Reading the interface of a minibinder for a DUF6985 protein

The starting design is a 69-residue minibinder that sits against a DUF6985 domain-containing protein from Vibrionaceae, touching it with a helix, a loop and a pair of strands.

Target sequence: MIKTIDKVFGELTFSTAWKRSYDVIFFDKLYKILLIVEENDDDRKTIREEQRDSYIYYSQNKVIIEKKIEEILISYTKEFLSEYGMKEENEDKIINSIEPTVIIFPMVLDDGDLNFGFLFESKFDPENGVGIQYINGNYEVSTQDILT

Starting binder: NRREYYRLMKEAKRLERELRRVDGGPPPTITFRPLPDGTLEPSEPPPQSREELVAELARVYAEIAALLQ

A model of the two together, with the target as the first chain:
């Protein structure tokens, strides 16, 4: 198990990606989740400046971003339930059925991107969950596999 | 070439999701764009036919195969 101290992410441990614990707040609840930084193009397990810049941007705008993600989760889940002909649920039921598990800073595919995302478990779709990815100002939401 | 491989694999996964959706599968990908007034504008990809998706997926798999050669 390899450890490093990154100038931006702090202490990270590598097993299949760089990892540490991280605290987030969704729906006024504190969650201790996994922070993942994916390695880039080599066996050196490199962390790139784009990933550090993404973390800094997220951190500087954390409350705003997390609140927007809350809105997206509710909107997406209501659409999910409607599309599958499932019982419409009130917001409290939706909130209690969704749990964050990971924040991920993906492999850098395009230079200069601000790119990060969240994985959520959902009781409404346990097999696929929900993934929300921020890329350069826009939020994309679908199943977890958009980030994995 | 590792970066290119992962880009192609992400594209293949996207096309497979869209194909499953055309076949009555999981919900689409939705993009939310923040507007200046702070609200979020949703959008979905334009519909593609099953035939278009199958053709695109075949091209992506061919590119992956060529890359791994």
């Amino acid at each position: 198990m390899i450890k490093t101290i990154d100038k931006v992410f702090g202490e990270l441990t590598f097993s299949t990606a760089w990892k540490r614990s991280y605290d987030v707040i969704f729906f006024d609840k504190l969650y201790k989740i996994l922070l993942i930084v994916e390695e880039n193009d080599d066996d050196r397990k490199t962390i790139r400046e784009e990933q550090r810049d993404s973390y800094i941007y997220y951190s500087q705008n954390k409350v705003i971003i997390e609140k927007k993600i809350e809105e997206i989760l509710i909107s997406y889940t209501k659409e999910f339930l409607s599309e599958y002909g499932m019982k419409e649920e009130n917001e409290d039921k939706i909130i209690n059925s969704i749990e964050p598990t990971v924040i991920i800073f993906p492999m850098v595919l395009d230079d200069g991107d601000l790119n990060f995302g969240f994985l959520f478990e959902s009781k409404f779709d346990p097999e696929n969950g929900v993934g929300i990815q921020y890329i350069n100002g826009n939020y994309e939401v679908s199943t977890q596999d958009i980030l994995t | 070439n590792r970066r290119e491989y992962y880009r192609l694999m992400k594209e293949a996964k996207r096309l497979e999701r869209e194909l499953r959706r055309v076949d009555g599968g999981p919900p689409p990908t939705i993009t939310f764009r923040p507007l200046p007034d702070g609200t979020l504008e949703p959008s979905e990809p334009p519909p593609q036919s099953r035939e278009e998706l199958v053709a695109e997926l075949a091209r992506v798999y061919a590119e992956i195969a060529a890359l791994l050669q």

The binder's first helix presents arginines and lysines to an acidic surface that includes target Glu39, Asp110 and Asp145. The following loop passes target Phe80, and binder Ile30 and Phe32 then pair backbone to backbone with target Val141 and Tyr139. Below, residues belong to the binder unless marked as the target's, and each variant is compared with its parent, the best design so far. All structures and outcomes are computed, and none has been confirmed by experiment.

What happens with Arg17Thr in the first helix and Pro34Arg in the first strand?

Result: Predicted binding is much weaker. The variant cannot be placed reliably on the target. In the parent, Arg17 forms a salt bridge with target Asp145 and Pro34 rests against target Tyr139, so either loss could matter.

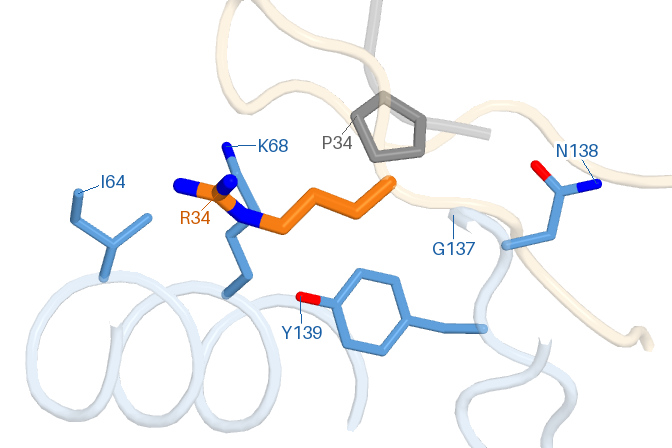
Pro34Arg, laid onto the parent's pose, with the old side chain gray, the new one orange and target residues, including Lys68 and Tyr139, blue. In every panel, a dashed line is a polar contact in that particular model; the description keeps to bonds found in a majority of the models.

How does the single helix replacement Lys13Glu fare?

Result: Computed binding goes down sharply. Lys13 donates a hydrogen bond to the backbone of target Thr148, whereas glutamate finds no lasting partner and is probably repelled by this acidic patch. Farther along the helix, Arg2 loses its salt bridge to target Glu39.

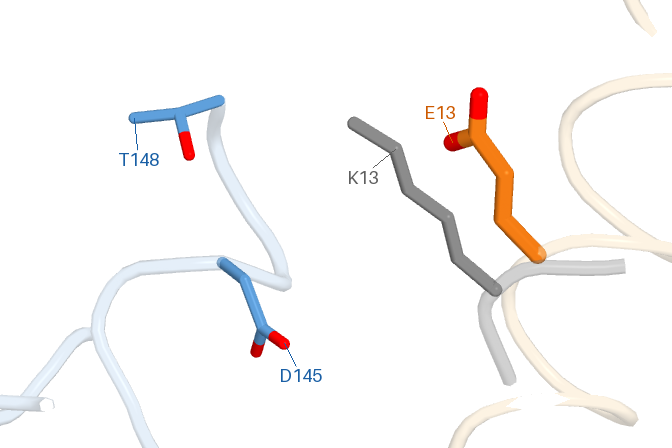
Lys13Glu beside target Asp145 and Thr148.

What does Ile30Arg do in the first strand?

Result: The variant ranks far lower. Arginine reaches target Glu83, but the binder shifts, the backbone pairing with target Val141 disappears, and Arg21 loses its own bridge to that glutamate. The new charge pair seems a poor trade for the original strand alignment.

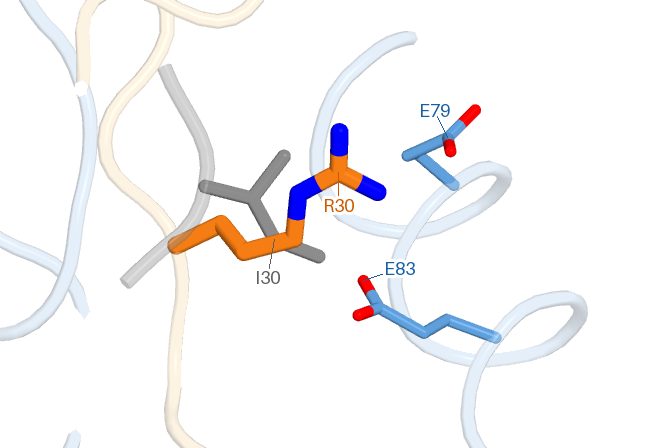
Ile30Arg near target Glu79 and Glu83, with the parent laid onto the new pose.

What follows from combining Arg3Glu, Pro26Thr, Pro28Gln and Phe32Met?

Result: Predicted affinity is far lower. No dependable binding arrangement emerges. Possible causes include putting an acid where Arg3 pairs with target Asp111, loosening the proline-rich loop, and removing the ring that lies against target Ile72 and Val141.

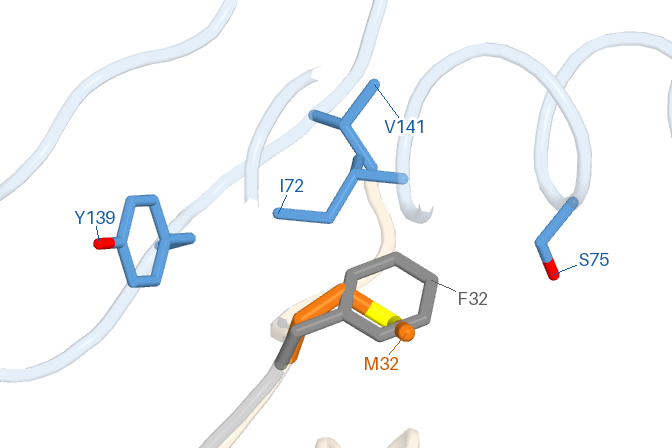
Phe32Met with target Ile72, Ser75, Tyr139 and Val141.

How do Arg2Lys in the helix and Leu40Phe in the second strand compare with the parent?

Result: Together they rank lower. Lys2 keeps the salt bridge to target Glu39, and Phe40 adds contact with target Tyr139. However, Pro34 leaves that tyrosine, Arg33 leaves target Asn138 and Arg7 stops leaning on target Leu109, losses that may outweigh the gain.

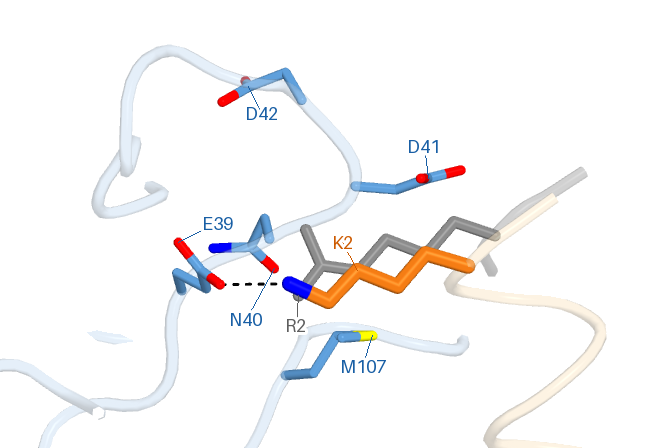
Arg2Lys among target Glu39, Asp41 and Met107.

What about Arg20Lys with Pro34Ile?

Result: Computed binding goes down steeply. Lys20 fails to keep the arginine's salt bridge to target Asp145. Ile34 fits against target Ile72 and Tyr139, but the binder moves, separating Arg21 from target Glu83 and Pro27 from target Phe80.

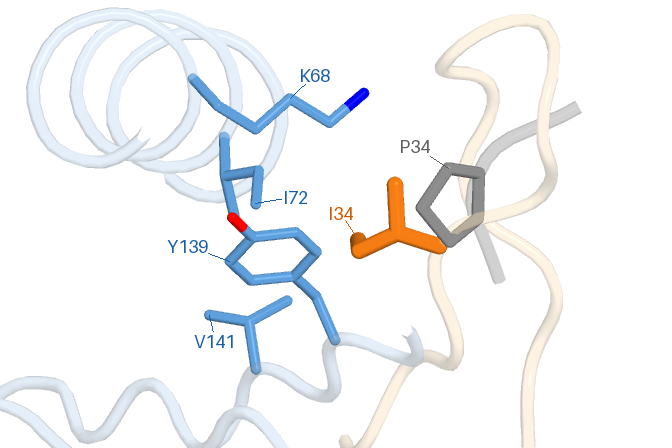
Pro34Ile near target Ile72 and Tyr139, with the parent laid onto the new pose.

Where does a variant carrying Arg7Ala, Gly25Ala, Arg33Lys and Gly38Phe rank?

Result: It ranks far lower. Its placement is uncertain, so only the parent offers clues. Alanine cannot reproduce Arg7's salt bridge to target Asp110, and phenylalanine may crowd the spot where Gly38's backbone bonds to target Lys68.

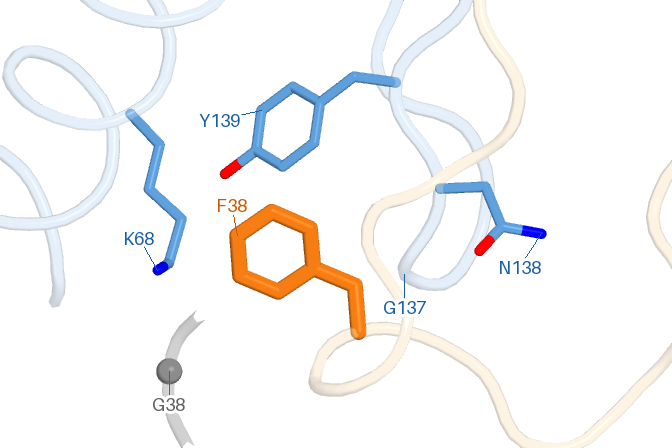
Gly38Phe, laid onto the parent's pose, near target Lys68 and Tyr139.

What is the effect of Ile30Val alone?

Result: Predicted binding is weaker. Valine preserves the backbone bond to target Val141 but, being a carbon smaller, no longer presses against target Glu79. Phe32 also loses touch with target Ser75. Side-chain reach appears to matter here alongside strand pairing.

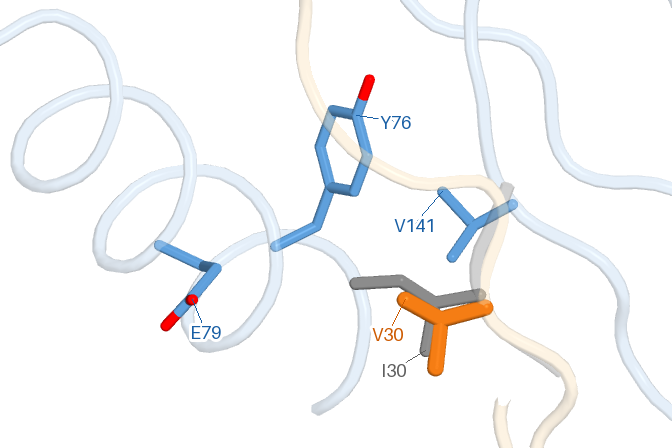
Ile30Val with target Tyr76, Glu79 and Val141.

How does the design respond to Arg17Trp and the loop replacement Thr29Val?

Result: Predicted affinity is much lower. Val29 keeps threonine's neighbours, target Glu140 and Ser142. Trp17 still lies against target Asp145 and Ile146 but cannot form a salt bridge, and Arg2's bridge to target Glu39 also goes. Lost charge pairing is a plausible cause, though neither replacement is tested alone.

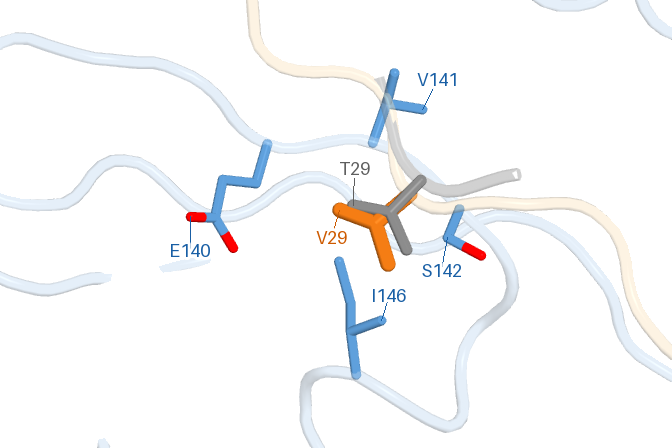
Thr29Val beside target Glu140 and Ser142.

What if the helix takes Arg7Trp and Lys13Tyr?

Result: Computed binding goes down a long way. Trp7 only grazes target Leu109 and Asp110, both of which arginine holds. Tyr13 hydrogen bonds to target Asp145 in place of target Thr148, and Lys10 loses its bond to target Ile146. These rings seem poor substitutes for flexible, positive side chains.

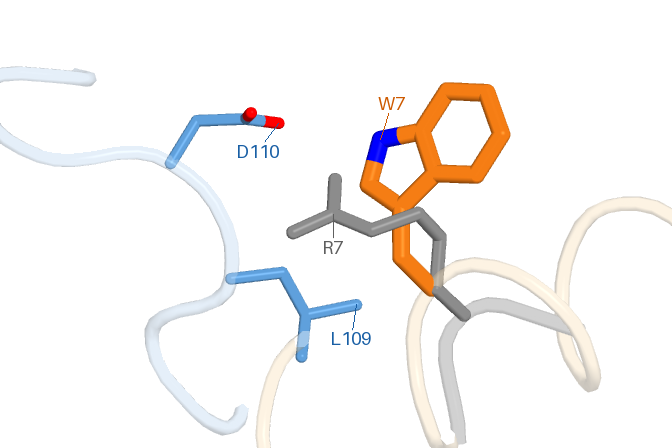
Arg7Trp next to target Leu109 and Asp110.

What does Pro34Ser do by itself?

Result: The variant ranks lower. Serine gains hydrogen bonds with target Lys68 and Gly137 but gives up proline's contact with target Tyr139, while Phe32 pulls away from target Ser75 and Val141. The polar gains apparently do not repay the lost packing.

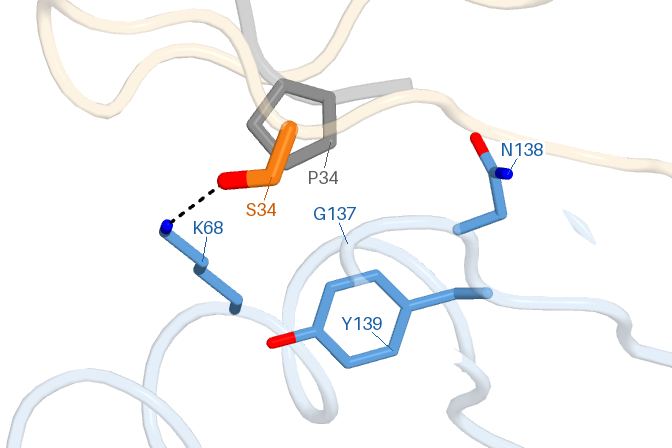
Pro34Ser with target Lys68, Gly137 and Tyr139.

How about Arg33Thr in the first strand and Tyr61Arg in the second helix?

Result: Predicted binding is stronger, and this variant becomes the parent. Thr33 stays against target Asn138 and adds a hydrogen bond to it, and threonine generally suits strands. Position 61 has no persistent target contact before or after, making Thr33 the likelier contributor, although the two are not separated.

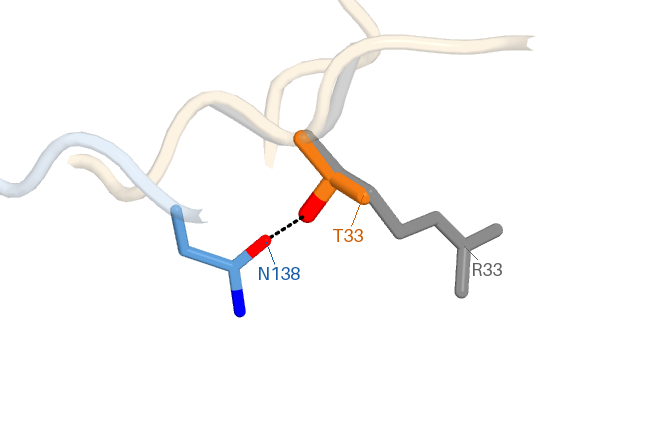
Arg33Thr beside target Asn138.

What do Lys10Asp, Arg21Trp, Pro28Lys and Thr31Met do to this parent?

Result: Predicted affinity is far lower. Lys28 gains a salt bridge to target Glu79, but the other replacements remove Lys10's bond to the backbone of target Ile146, Arg21's bridge to target Glu83 and Thr31's contact with target Asn138. The helix also loses positive charge, which probably hurts on this surface.

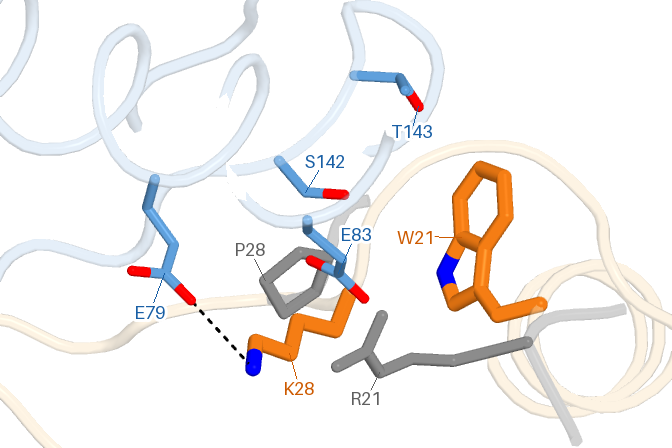
Pro28Lys and Arg21Trp with target Glu79, Glu83 and Ser142.

How does Thr29Ser paired with Phe32Met perform?

Result: It ranks much lower. Ser29 hydrogen bonds to target Glu140 and Ser142. Met32 retains strand pairing and contact with target Ile72, but loses target Ser75 and Val141, suggesting that it fills this site less well than a ring. Arg21's bridge to target Glu83 also breaks.

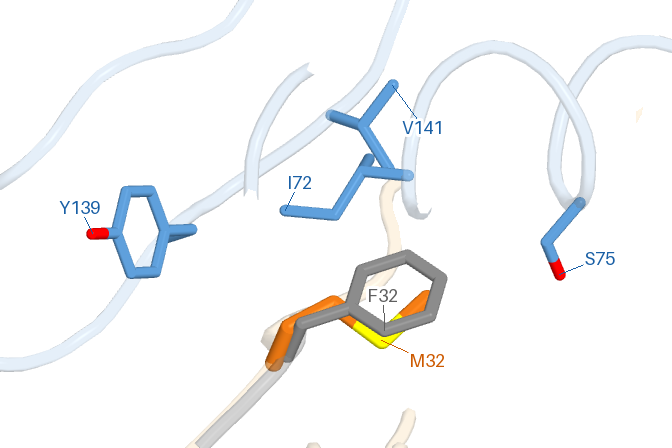
Phe32Met against target Ile72, Ser75, Tyr139 and Val141.

What comes of two lysines, Arg3Lys and Thr29Lys?

Result: Predicted binding is much weaker. Position 3 switches its salt bridge from target Asp41 to target Asp111 and leaves target Leu109. Lys29 bridges to target Glu140 but drops the hydrogen bond to target Ser142, while Arg2 loses target Glu39 and Met107. The new charge pairs seem unable to offset these losses.

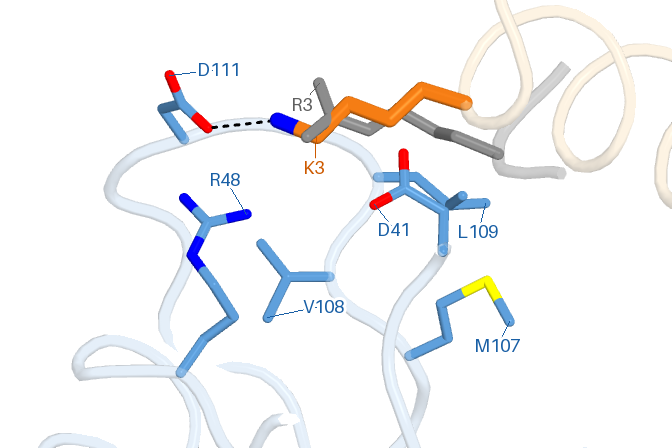
Arg3Lys among target Asp41, Arg48, Leu109 and Asp111.

What happens when Arg2Lys, Gly25Ile, Phe32Tyr and Leu40Phe arrive together?

Result: Computed binding goes up, and all four pass into the new parent. Tyr32 keeps an aromatic ring against target Ile72 and Val141, and adds packing and a hydrogen bond to the backbone at target Tyr76. Pro28 and Ile30 also gain contact with that residue. Phe40 reaches target Tyr139, Lys2 keeps the bridge to target Glu39, and Ile25 gives up a backbone bond to target Tyr84. Since Arg2Lys with Leu40Phe ranks lower on the earlier parent, Tyr32 is an attractive explanation, but no variant isolates it.

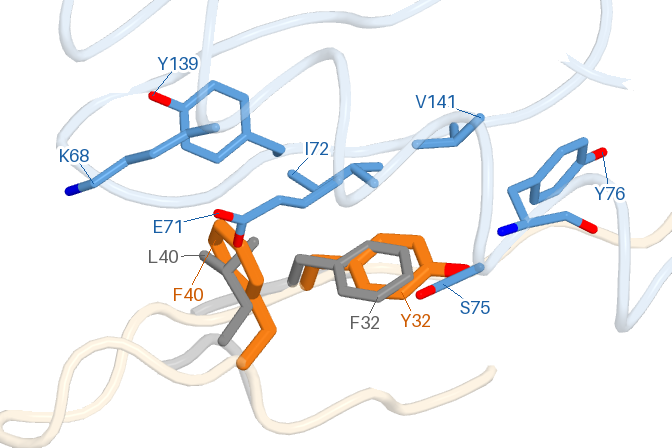
Phe32Tyr and Leu40Phe with target Lys68, Ile72, Tyr76 and Tyr139.

How do Lys2Val, Tyr6Ala, Arg21Glu and Pro28Ala fare as a group?

Result: Predicted affinity is lower. Val2 and Glu21 lose the salt bridges to target Glu39 and Glu83, respectively. Ala6 still touches target Met107 but no longer reaches target Glu38 or Leu109. Ala28's added backbone bond to target Glu83 apparently cannot compensate.

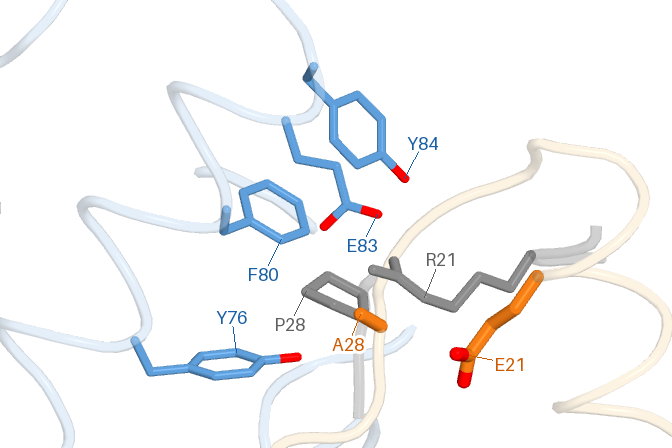
Pro28Ala and Arg21Glu near target Tyr76 and Glu83.

What does Pro26Gly do in the loop?

Result: The variant ranks higher and is carried forward. Proline rests against target Tyr84, whereas glycine makes a backbone hydrogen bond to it, perhaps because it allows backbone angles that proline forbids. Elsewhere, Arg17 gains contact with target Ile146, while Lys2 and Arg3 lose contacts with target Asp41.

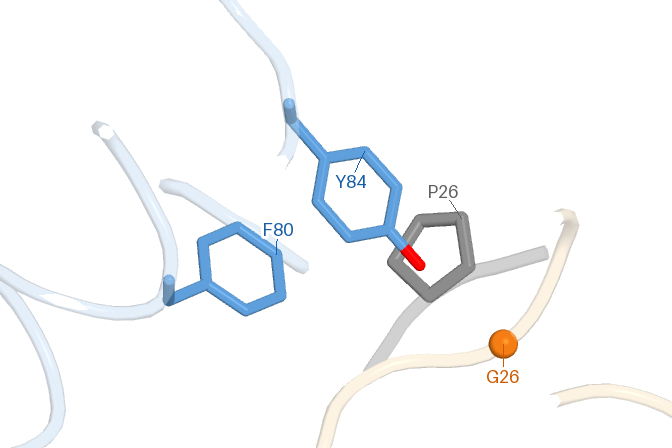
Pro26Gly beside target Phe80 and Tyr84.

That variant is the best design overall and ranks far higher than the start. It carries Arg2Lys, Gly25Ile, Pro26Gly, Phe32Tyr, Arg33Thr, Leu40Phe and Tyr61Arg, and its interface is predicted with confidence.

Final binder: NKREYYRLMKEAKRLERELRRVDGIGPPTITYTPLPDGTFEPSEPPPQSREELVAELARVRAEIAALLQ

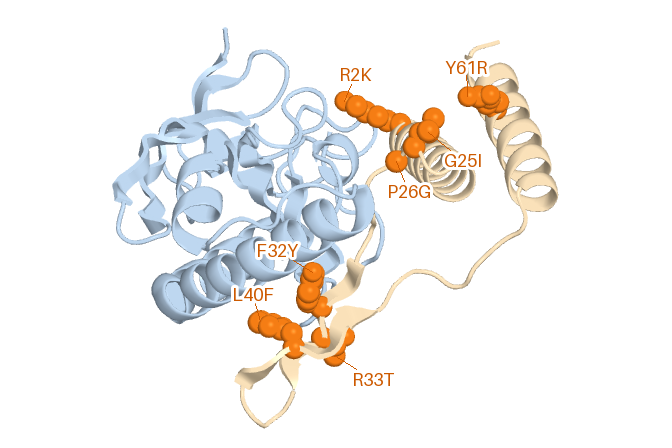
The whole final complex, with the target pale blue, the binder pale orange and side chains that differ from the start as orange spheres.

Against this target, the predictions favor a positively charged helix joined to a closely fitting strand. On the helix, that means lysine or arginine at position 2 for target Glu39, arginines at 7, 17 and 21 for target Asp110, Asp145 and Glu83, and lysines at 10 and 13 for the backbone at the target's C-terminal end. Only position 13 is tested alone, so the rest is inferred from contacts and combined replacements.

On the strands, they favor backbone pairing with target Tyr139 and Val141, supported by isoleucine at 30 and an aromatic ring at 32, with tyrosine able to bond to target Tyr76. The best design also has a small polar threonine at 33, proline at 34 and a hydrophobic residue at 40. In the loop, glycine is preferred to proline at 26.

The predictions argue against acidic or bulky aromatic replacements for the helix's basic residues, methionine at 32, and a shorter or charged side chain at 30. They also disfavor adding a salt bridge or hydrogen bond at the cost of the strand's existing fit.